Reading the interface of a minibinder against an IS3 family transposase

The target, an IS3 family transposase from Piscirickettsia salmonis or possibly one domain of it, has this sequence: MVACNLVTLPRASYYRKKQHQSDDAEIISELKTLASKHKRWGCDKMVAYLKNKGKPWNHKRIRRVYIEMGLNT

The starting design is an 84-residue minibinder: MSRKIRRLIRALRRAKKKKEIKRLGEELYNEAADYLEPFDARMIAEFIDDIDEEVSEEELEMIVDFIINAVIKNIRAAAARANQ

Co-folded model of the target and the binder:
Amino acid sequence: MVACNLVTLPRASYYRKKQHQSDDAEIISELKTLASKHKRWGCDKMVAYLKNKGKPWNHKRIRRVYIEMGLNT
Amino acid sequence: MSRKIRRLIRALRRAKKKKEIKRLGEELYNEAADYLEPFDARMIAEFIDDIDEEVSEEELEMIVDFIINAVIKNIRAAAARANQ
Repeated sequence: MVACNLVTLPRASYYRKKQHQSDDAEIISELKTLASKHKRWGCDKMVAYLKNKGKPWNHKRIRRVYIEMGLNT
Repeated sequence: MSRKIRRLIRALRRAKKKKEIKRLGEELYNEAADYLEPFDARMIAEFIDDIDEEVSEEELEMIVDFIINAVIKNIRAAAARANQ
């Protein structure tokens, strides 16, 4: 019994979101942890720390996620 | 890797006092300077500057680990270039 006003989920948006969310989710989690522990850190220290720990993400990708999270304020 | 750099790394890993760690970090930075890529050199200097009376033990341990790993990485990269 599905209501006739149920909004169908766009297929392209769903698949794109699922794929990208998985990739960025780990970066977001790591940045949230660092921001919680190191209130005075900016983007470059977080990038340097993550790359020093061997994470496979390049500067550009980490910086983009950092900005999207609103941490650059 | 020079014996002095190895000695400084060992001493830095063993040091417990913030003032001593800051001094050793500065010495290691100066001794390794010719090997450091500009970004890593700036980050090491900035993390050393973060060492003050307010730094937590957890952040201090992270800074020490960062400095040591960054120096080792840069020296290994320089050695790899010399072998080509």

The site is mostly helical and rich in positive charge. The target's Lys37, His38, Arg40 and Trp41 face the binder's fourth helix and nearby residues, while its Asp44, Lys45, Ala48 and His59 meet the third helix. All structures and binding changes here are computed by a model, and none is measured. Mutations always refer to the binder, and each variant is compared with its parent, the best design up to that point.

What does Phe39Trp do? It is predicted to be harmful. Phe39, in the third helix, rests against the target's Asp44, Ala48 and His59, and with tryptophan the model cannot place the binder reliably. The larger ring may not fit there.

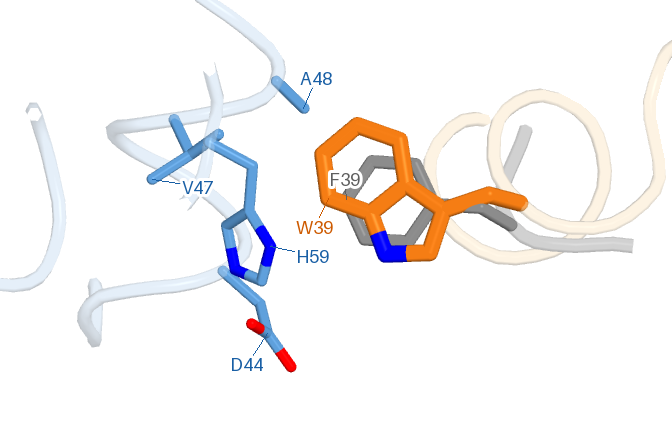
Phe39Trp beside target Asp44, Val47, Ala48 and His59, with the old side chain gray, the new one orange and target residues blue. Here and below, any dashes link polar atoms that lie close in one sampled model; the description keeps to bonds found in a majority of the models.

How does Ala45Lys/Val55Thr fare? Predicted affinity increases, and this variant becomes the parent. Binder position 45 makes no lasting target contact either way, while loop residue Thr55 now grazes the target's Arg40. The binder's Glu54 gains a salt bridge to that arginine, and its Glu59 a hydrogen bond to target Trp41. A more polar loop may suit this charged spot, though neither mutation is tested alone.

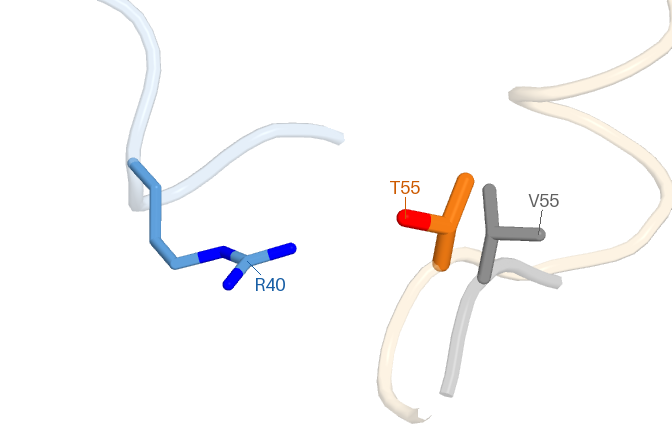
Val55Thr near target Arg40.

What about Phe39Tyr/Glu59Leu? Predicted affinity decreases sharply, and no dependable complex emerges. Tyrosine adds a hydroxyl to the ring lying against target Val47 and Ala48. In the fourth helix, leucine cannot reproduce Glu59's hydrogen bond to target Trp41. Either change could be responsible.

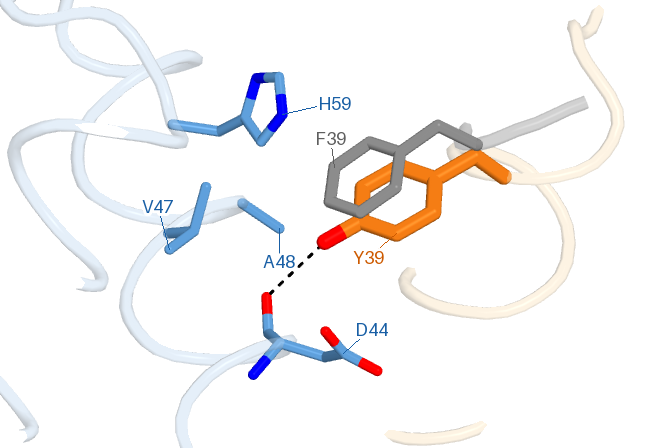
Phe39Tyr among target Asp44, Val47, Ala48 and His59.

Does Glu46Asp/Asp52Glu, which preserves both charges, make a difference? It is predicted to be very harmful. Binder position 46 only brushes target Lys45 before and after, but loop position 52 trades its salt bridge with target Arg40 for a faint contact. This suggests that an acid needs the right length as well as the right charge.

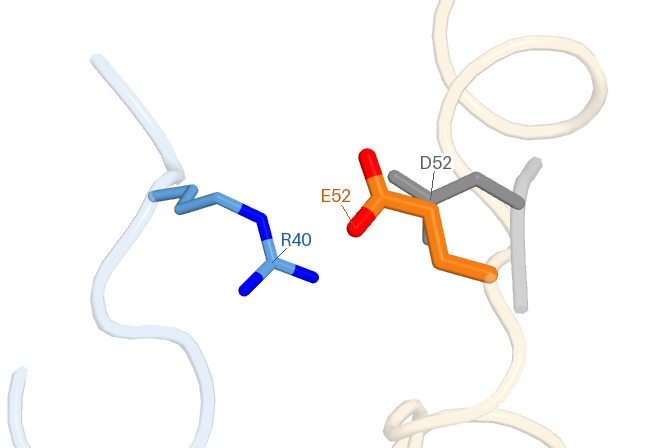
Asp52Glu next to target Arg40.

Where does Glu59Tyr/Phe66Ser lead? Predicted affinity falls steeply, and the binding geometry becomes uncertain. The parent's Glu59 meets target His38 and Trp41, while Phe66, farther along the same helix, covers target Ala48 and Asn52. An acid and a hydrophobic ring disappear together, so their effects cannot be separated.

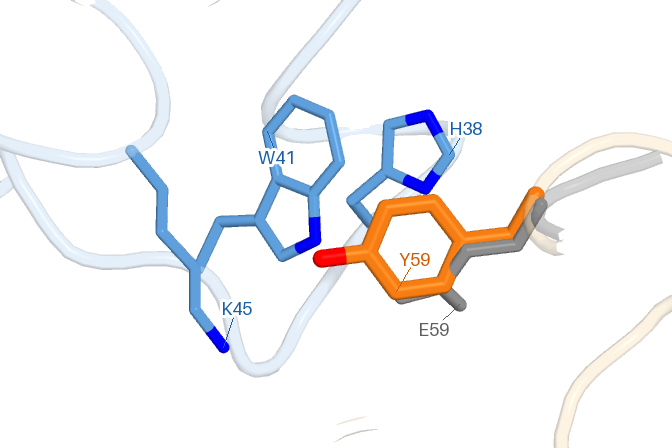
Glu59Tyr overlaid on the parent's pose, with target His38, Trp41 and Lys45.

And Glu59Gly/Phe66Asn at the same positions? This pair is predicted to be strongly harmful. Asn66 contacts target Tyr49 and hydrogen-bonds to target Asn52, but Gly59 loses the bond to target Trp41 and scarcely reaches His38. The binder's Met62 also leaves that tryptophan, although Asp50 gains a bond to it. New hydrogen bonds evidently need not add up to a better interface.

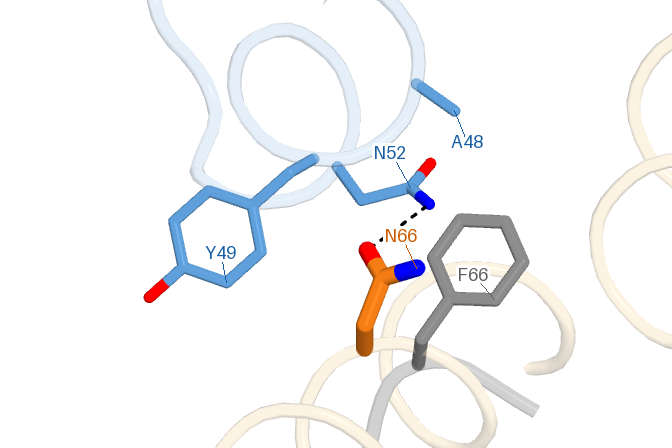
Phe66Asn with target Ala48, Tyr49 and Asn52.

What follows from Glu54Lys/Glu59Gln? Predicted affinity decreases. Lys54 gives up the loop's salt bridge from this position to target Arg40. Gln59 stays against target His38 but hydrogen-bonds to the backbone of Lys37 instead of to Trp41. Removing two acids and adding a base plausibly suits this positive surface poorly.

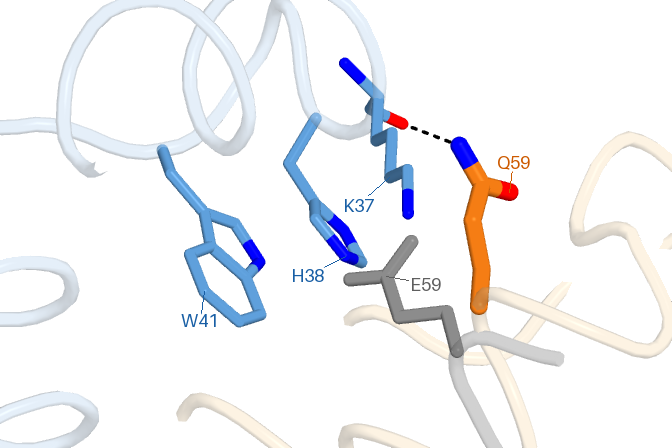
Glu59Gln near target Lys37, His38 and Trp41.

How does the interface respond to Phe47Glu? The mutation is predicted to be very harmful, leaving no trustworthy placement of the binder. Phe47, in the third helix, lies against target Trp41 and Lys45. Even beside a lysine, an acid seems a poor substitute for a ring that can cover the tryptophan and the lysine's hydrocarbon stem.

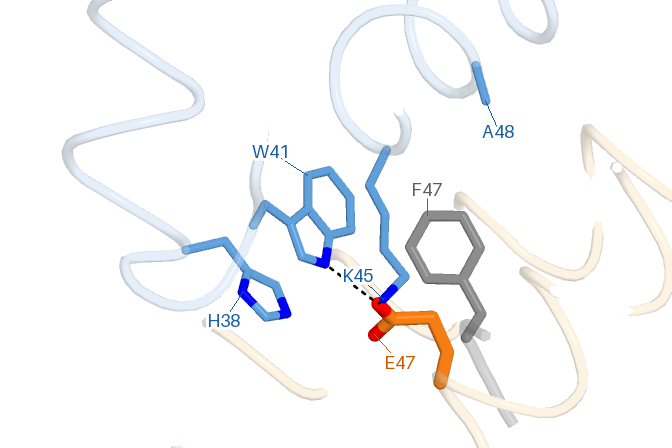
Phe47Glu among target His38, Trp41, Lys45 and Ala48.

What is the effect of Asp50Asn? Predicted affinity drops. Asp50, also in the third helix, forms a salt bridge with target Lys45, whereas asparagine only skims Lys45 and Arg40. The two side chains are similar in shape, so the lost charge is the likely cause.

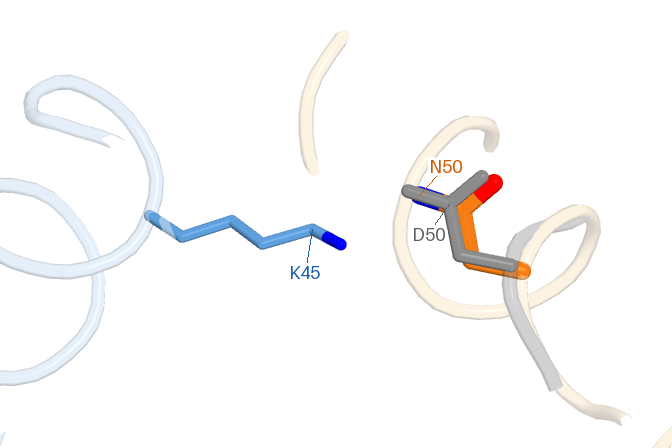
Asp50Asn beside target Lys45.

What happens with Phe66Thr? It is predicted to be helpful and is carried into the new parent. Threonine keeps the contact with target Ala48 but lets go of Asn52. Elsewhere, the binder's Asp40 gains a salt bridge to target Lys51, and its Met62 shifts from target Trp41 toward His38. A smaller residue may let the helices settle differently. Serine and asparagine here came with Glu59 mutations, so their poor results do not rule that out.

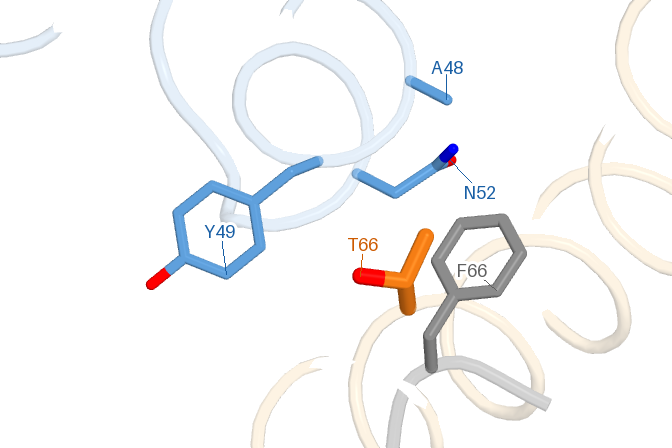
Phe66Thr with target Ala48, Tyr49 and Asn52.

How does Glu58Gln/Glu59Ala compare? Predicted affinity is much lower, and the model finds no convincing arrangement. In the parent's fourth helix, Glu58 forms a salt bridge with target Lys37, and Glu59 engages target His38 and Trp41. Neutralizing both probably weakens the attraction to this end of the site.

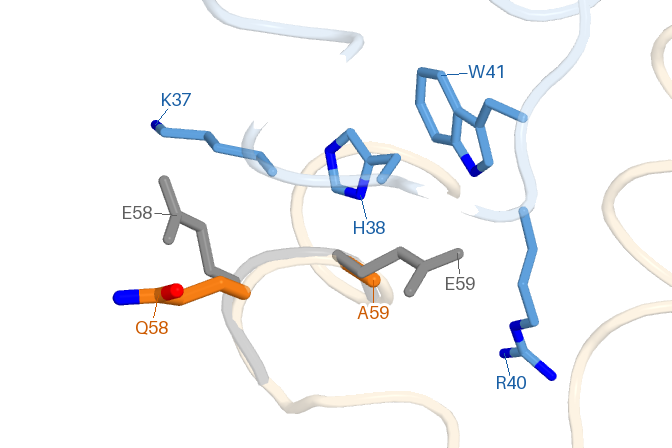
Glu58Gln and Glu59Ala overlaid on the parent's pose, with target Lys37, His38, Arg40 and Trp41.

What comes of Phe39Tyr/Glu58Ile? The pair is predicted to be severely harmful, with the binder's position unresolved. Phe39 by now touches target Lys51 as well as Asp44, Val47, Ala48 and His59, so a hydroxyl may crowd it. Isoleucine also cannot pair with the charge of target Lys37.

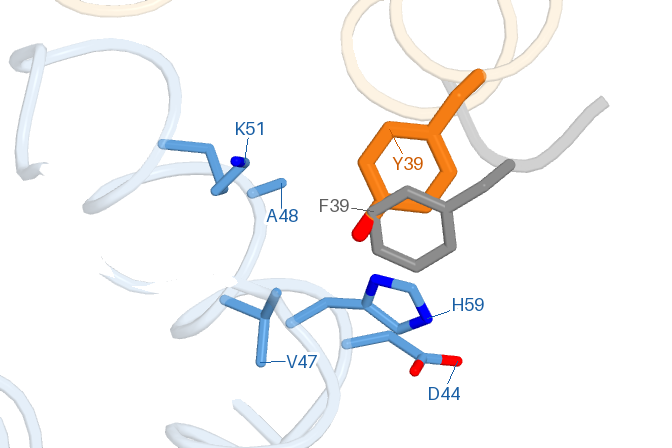
Phe39Tyr among target Asp44, Val47, Ala48, Lys51 and His59.

And Met43Tyr/Glu54Gln? A large decrease in affinity is predicted, without a reliable bound structure. Met43, in the third helix, nestles against target Asp44, Lys45 and Ala48, where a rigid ring may fit less well than a flexible chain. Glutamine simultaneously removes the charge that Glu54 offers target Arg40.

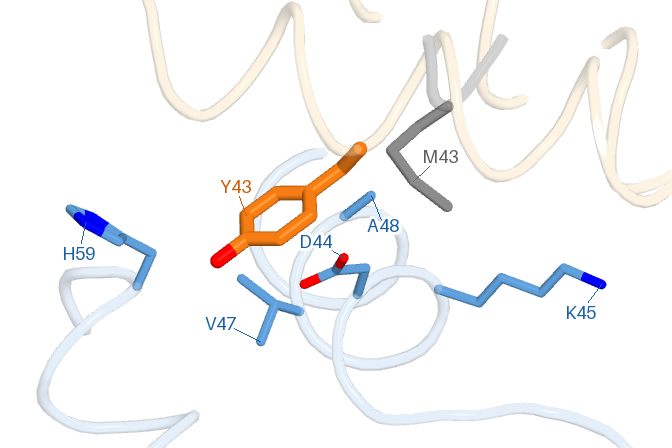
Met43Tyr near target Asp44, Lys45, Val47, Ala48 and His59.

What does Met43Gln/Glu59Gln bring? It is predicted to be highly harmful. Gln43 retains target Asp44 and Ala48 but loses Lys45, and Gln59 again swaps target Trp41 for the backbone of Lys37. The binder's Arg42 loses its salt bridge to target Asp44, although Glu46 gains one to Lys45. Reduced hydrophobic packing and reduced charge could both contribute.

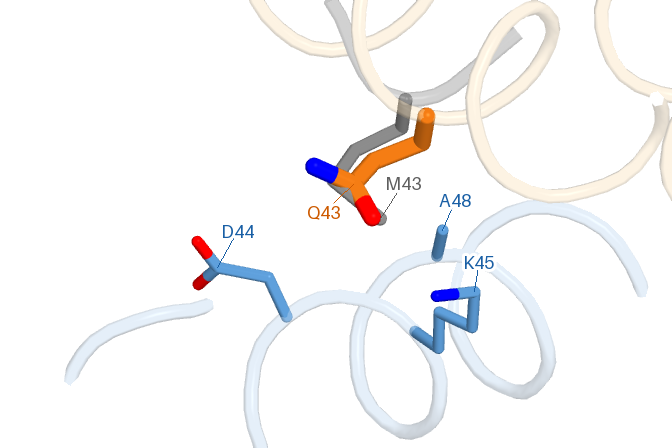
Met43Gln with target Asp44, Lys45 and Ala48.

How much does Asp40Ala matter? Predicted affinity decreases greatly, and the modelled complex becomes doubtful. Alanine cannot make the salt bridge from the third helix to target Lys51. That suggests a useful role for this acid, though the bridge alone may not explain so large an effect.

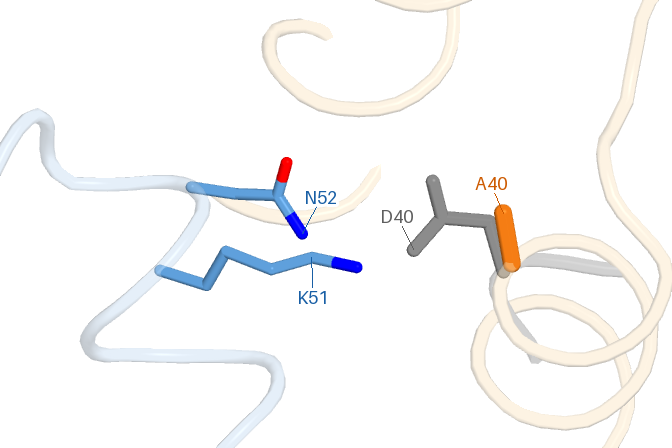
Asp40Ala overlaid on the parent's pose, with target Lys51 and Asn52.

Where does Phe39Ile/Glu59Gln stand? Its predicted affinity is far below the parent's, with no clear binding mode. Branched isoleucine may fail to fill the flat ring's place between target Val47, Ala48 and His59. Glutamine also removes the charge beside target His38 and Trp41, so the cause remains ambiguous.

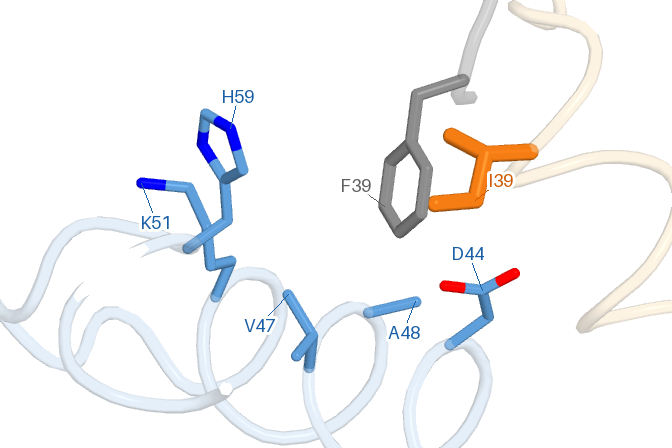
Phe39Ile among target Asp44, Val47, Ala48, Lys51 and His59.

What does Met62Asp/Ala70Gly do? It is predicted to be helpful and replaces the parent. In the fourth helix, Met62 rests against target His38 and Tyr49. Aspartate keeps both contacts, adds Trp41, hydrogen-bonds to His38 and forms a salt bridge with target Lys37, which the binder's Glu58 relinquishes. Gly70 hardly reaches target Asn52, which alanine contacted, while Thr66 gains a backbone hydrogen bond to it and Asn69 loses its own bond. The binder's Thr55 and Glu59 also gain polar links to target Arg40. Aspartate looks well matched, but neither mutation is isolated.

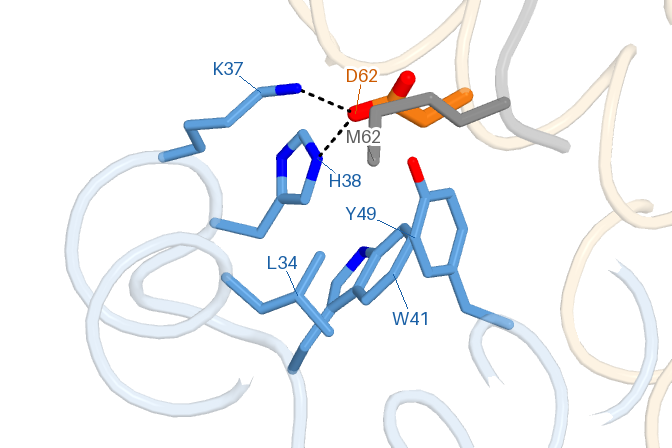
Met62Asp with target Leu34, Lys37, His38, Trp41 and Tyr49.

The best design overall carries Ala45Lys/Val55Thr/Met62Asp/Phe66Thr/Ala70Gly. Its interface is modelled with confidence, and it is predicted to bind far better than the start: MSRKIRRLIRALRRAKKKKEIKRLGEELYNEAADYLEPFDARMIKEFIDDIDEETSEEELEDIVDTIINGVIKNIRAAAARANQ

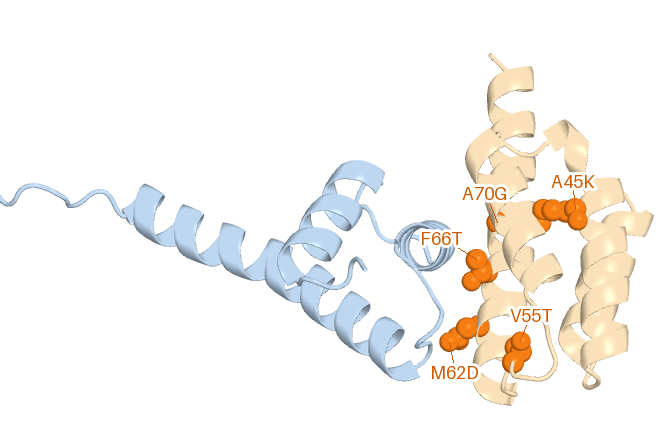
The final complex, with the target pale blue, the binder pale orange and side chains that differ from the start as orange spheres.

For this target, the predictions favor a hydrophobic center bordered by well-placed charges. The binder's Phe39, Met43 and Phe47 cover the target's surface from Trp41 to Ala48, and its Arg42 pairs with target Asp44. Binder acids answer the target's bases: Asp50 for Lys45, Asp62 for Lys37, and Asp52, Glu54 and Glu59 for Arg40, with Glu59 also bonding to Trp41. Asp40 and Glu58 appear worth keeping, although neither shows a salt bridge in the final model. Threonine is favored over phenylalanine at binder position 66, and it also suits loop position 55.

The predictions argue against enlarging Phe39, putting an acid at 47, or removing the charge from Asp40 or Asp50. Replacing Met43 or Glu59, neutralizing or reversing Glu54, and lengthening Asp52 also look unfavorable, though that evidence comes only from paired mutations.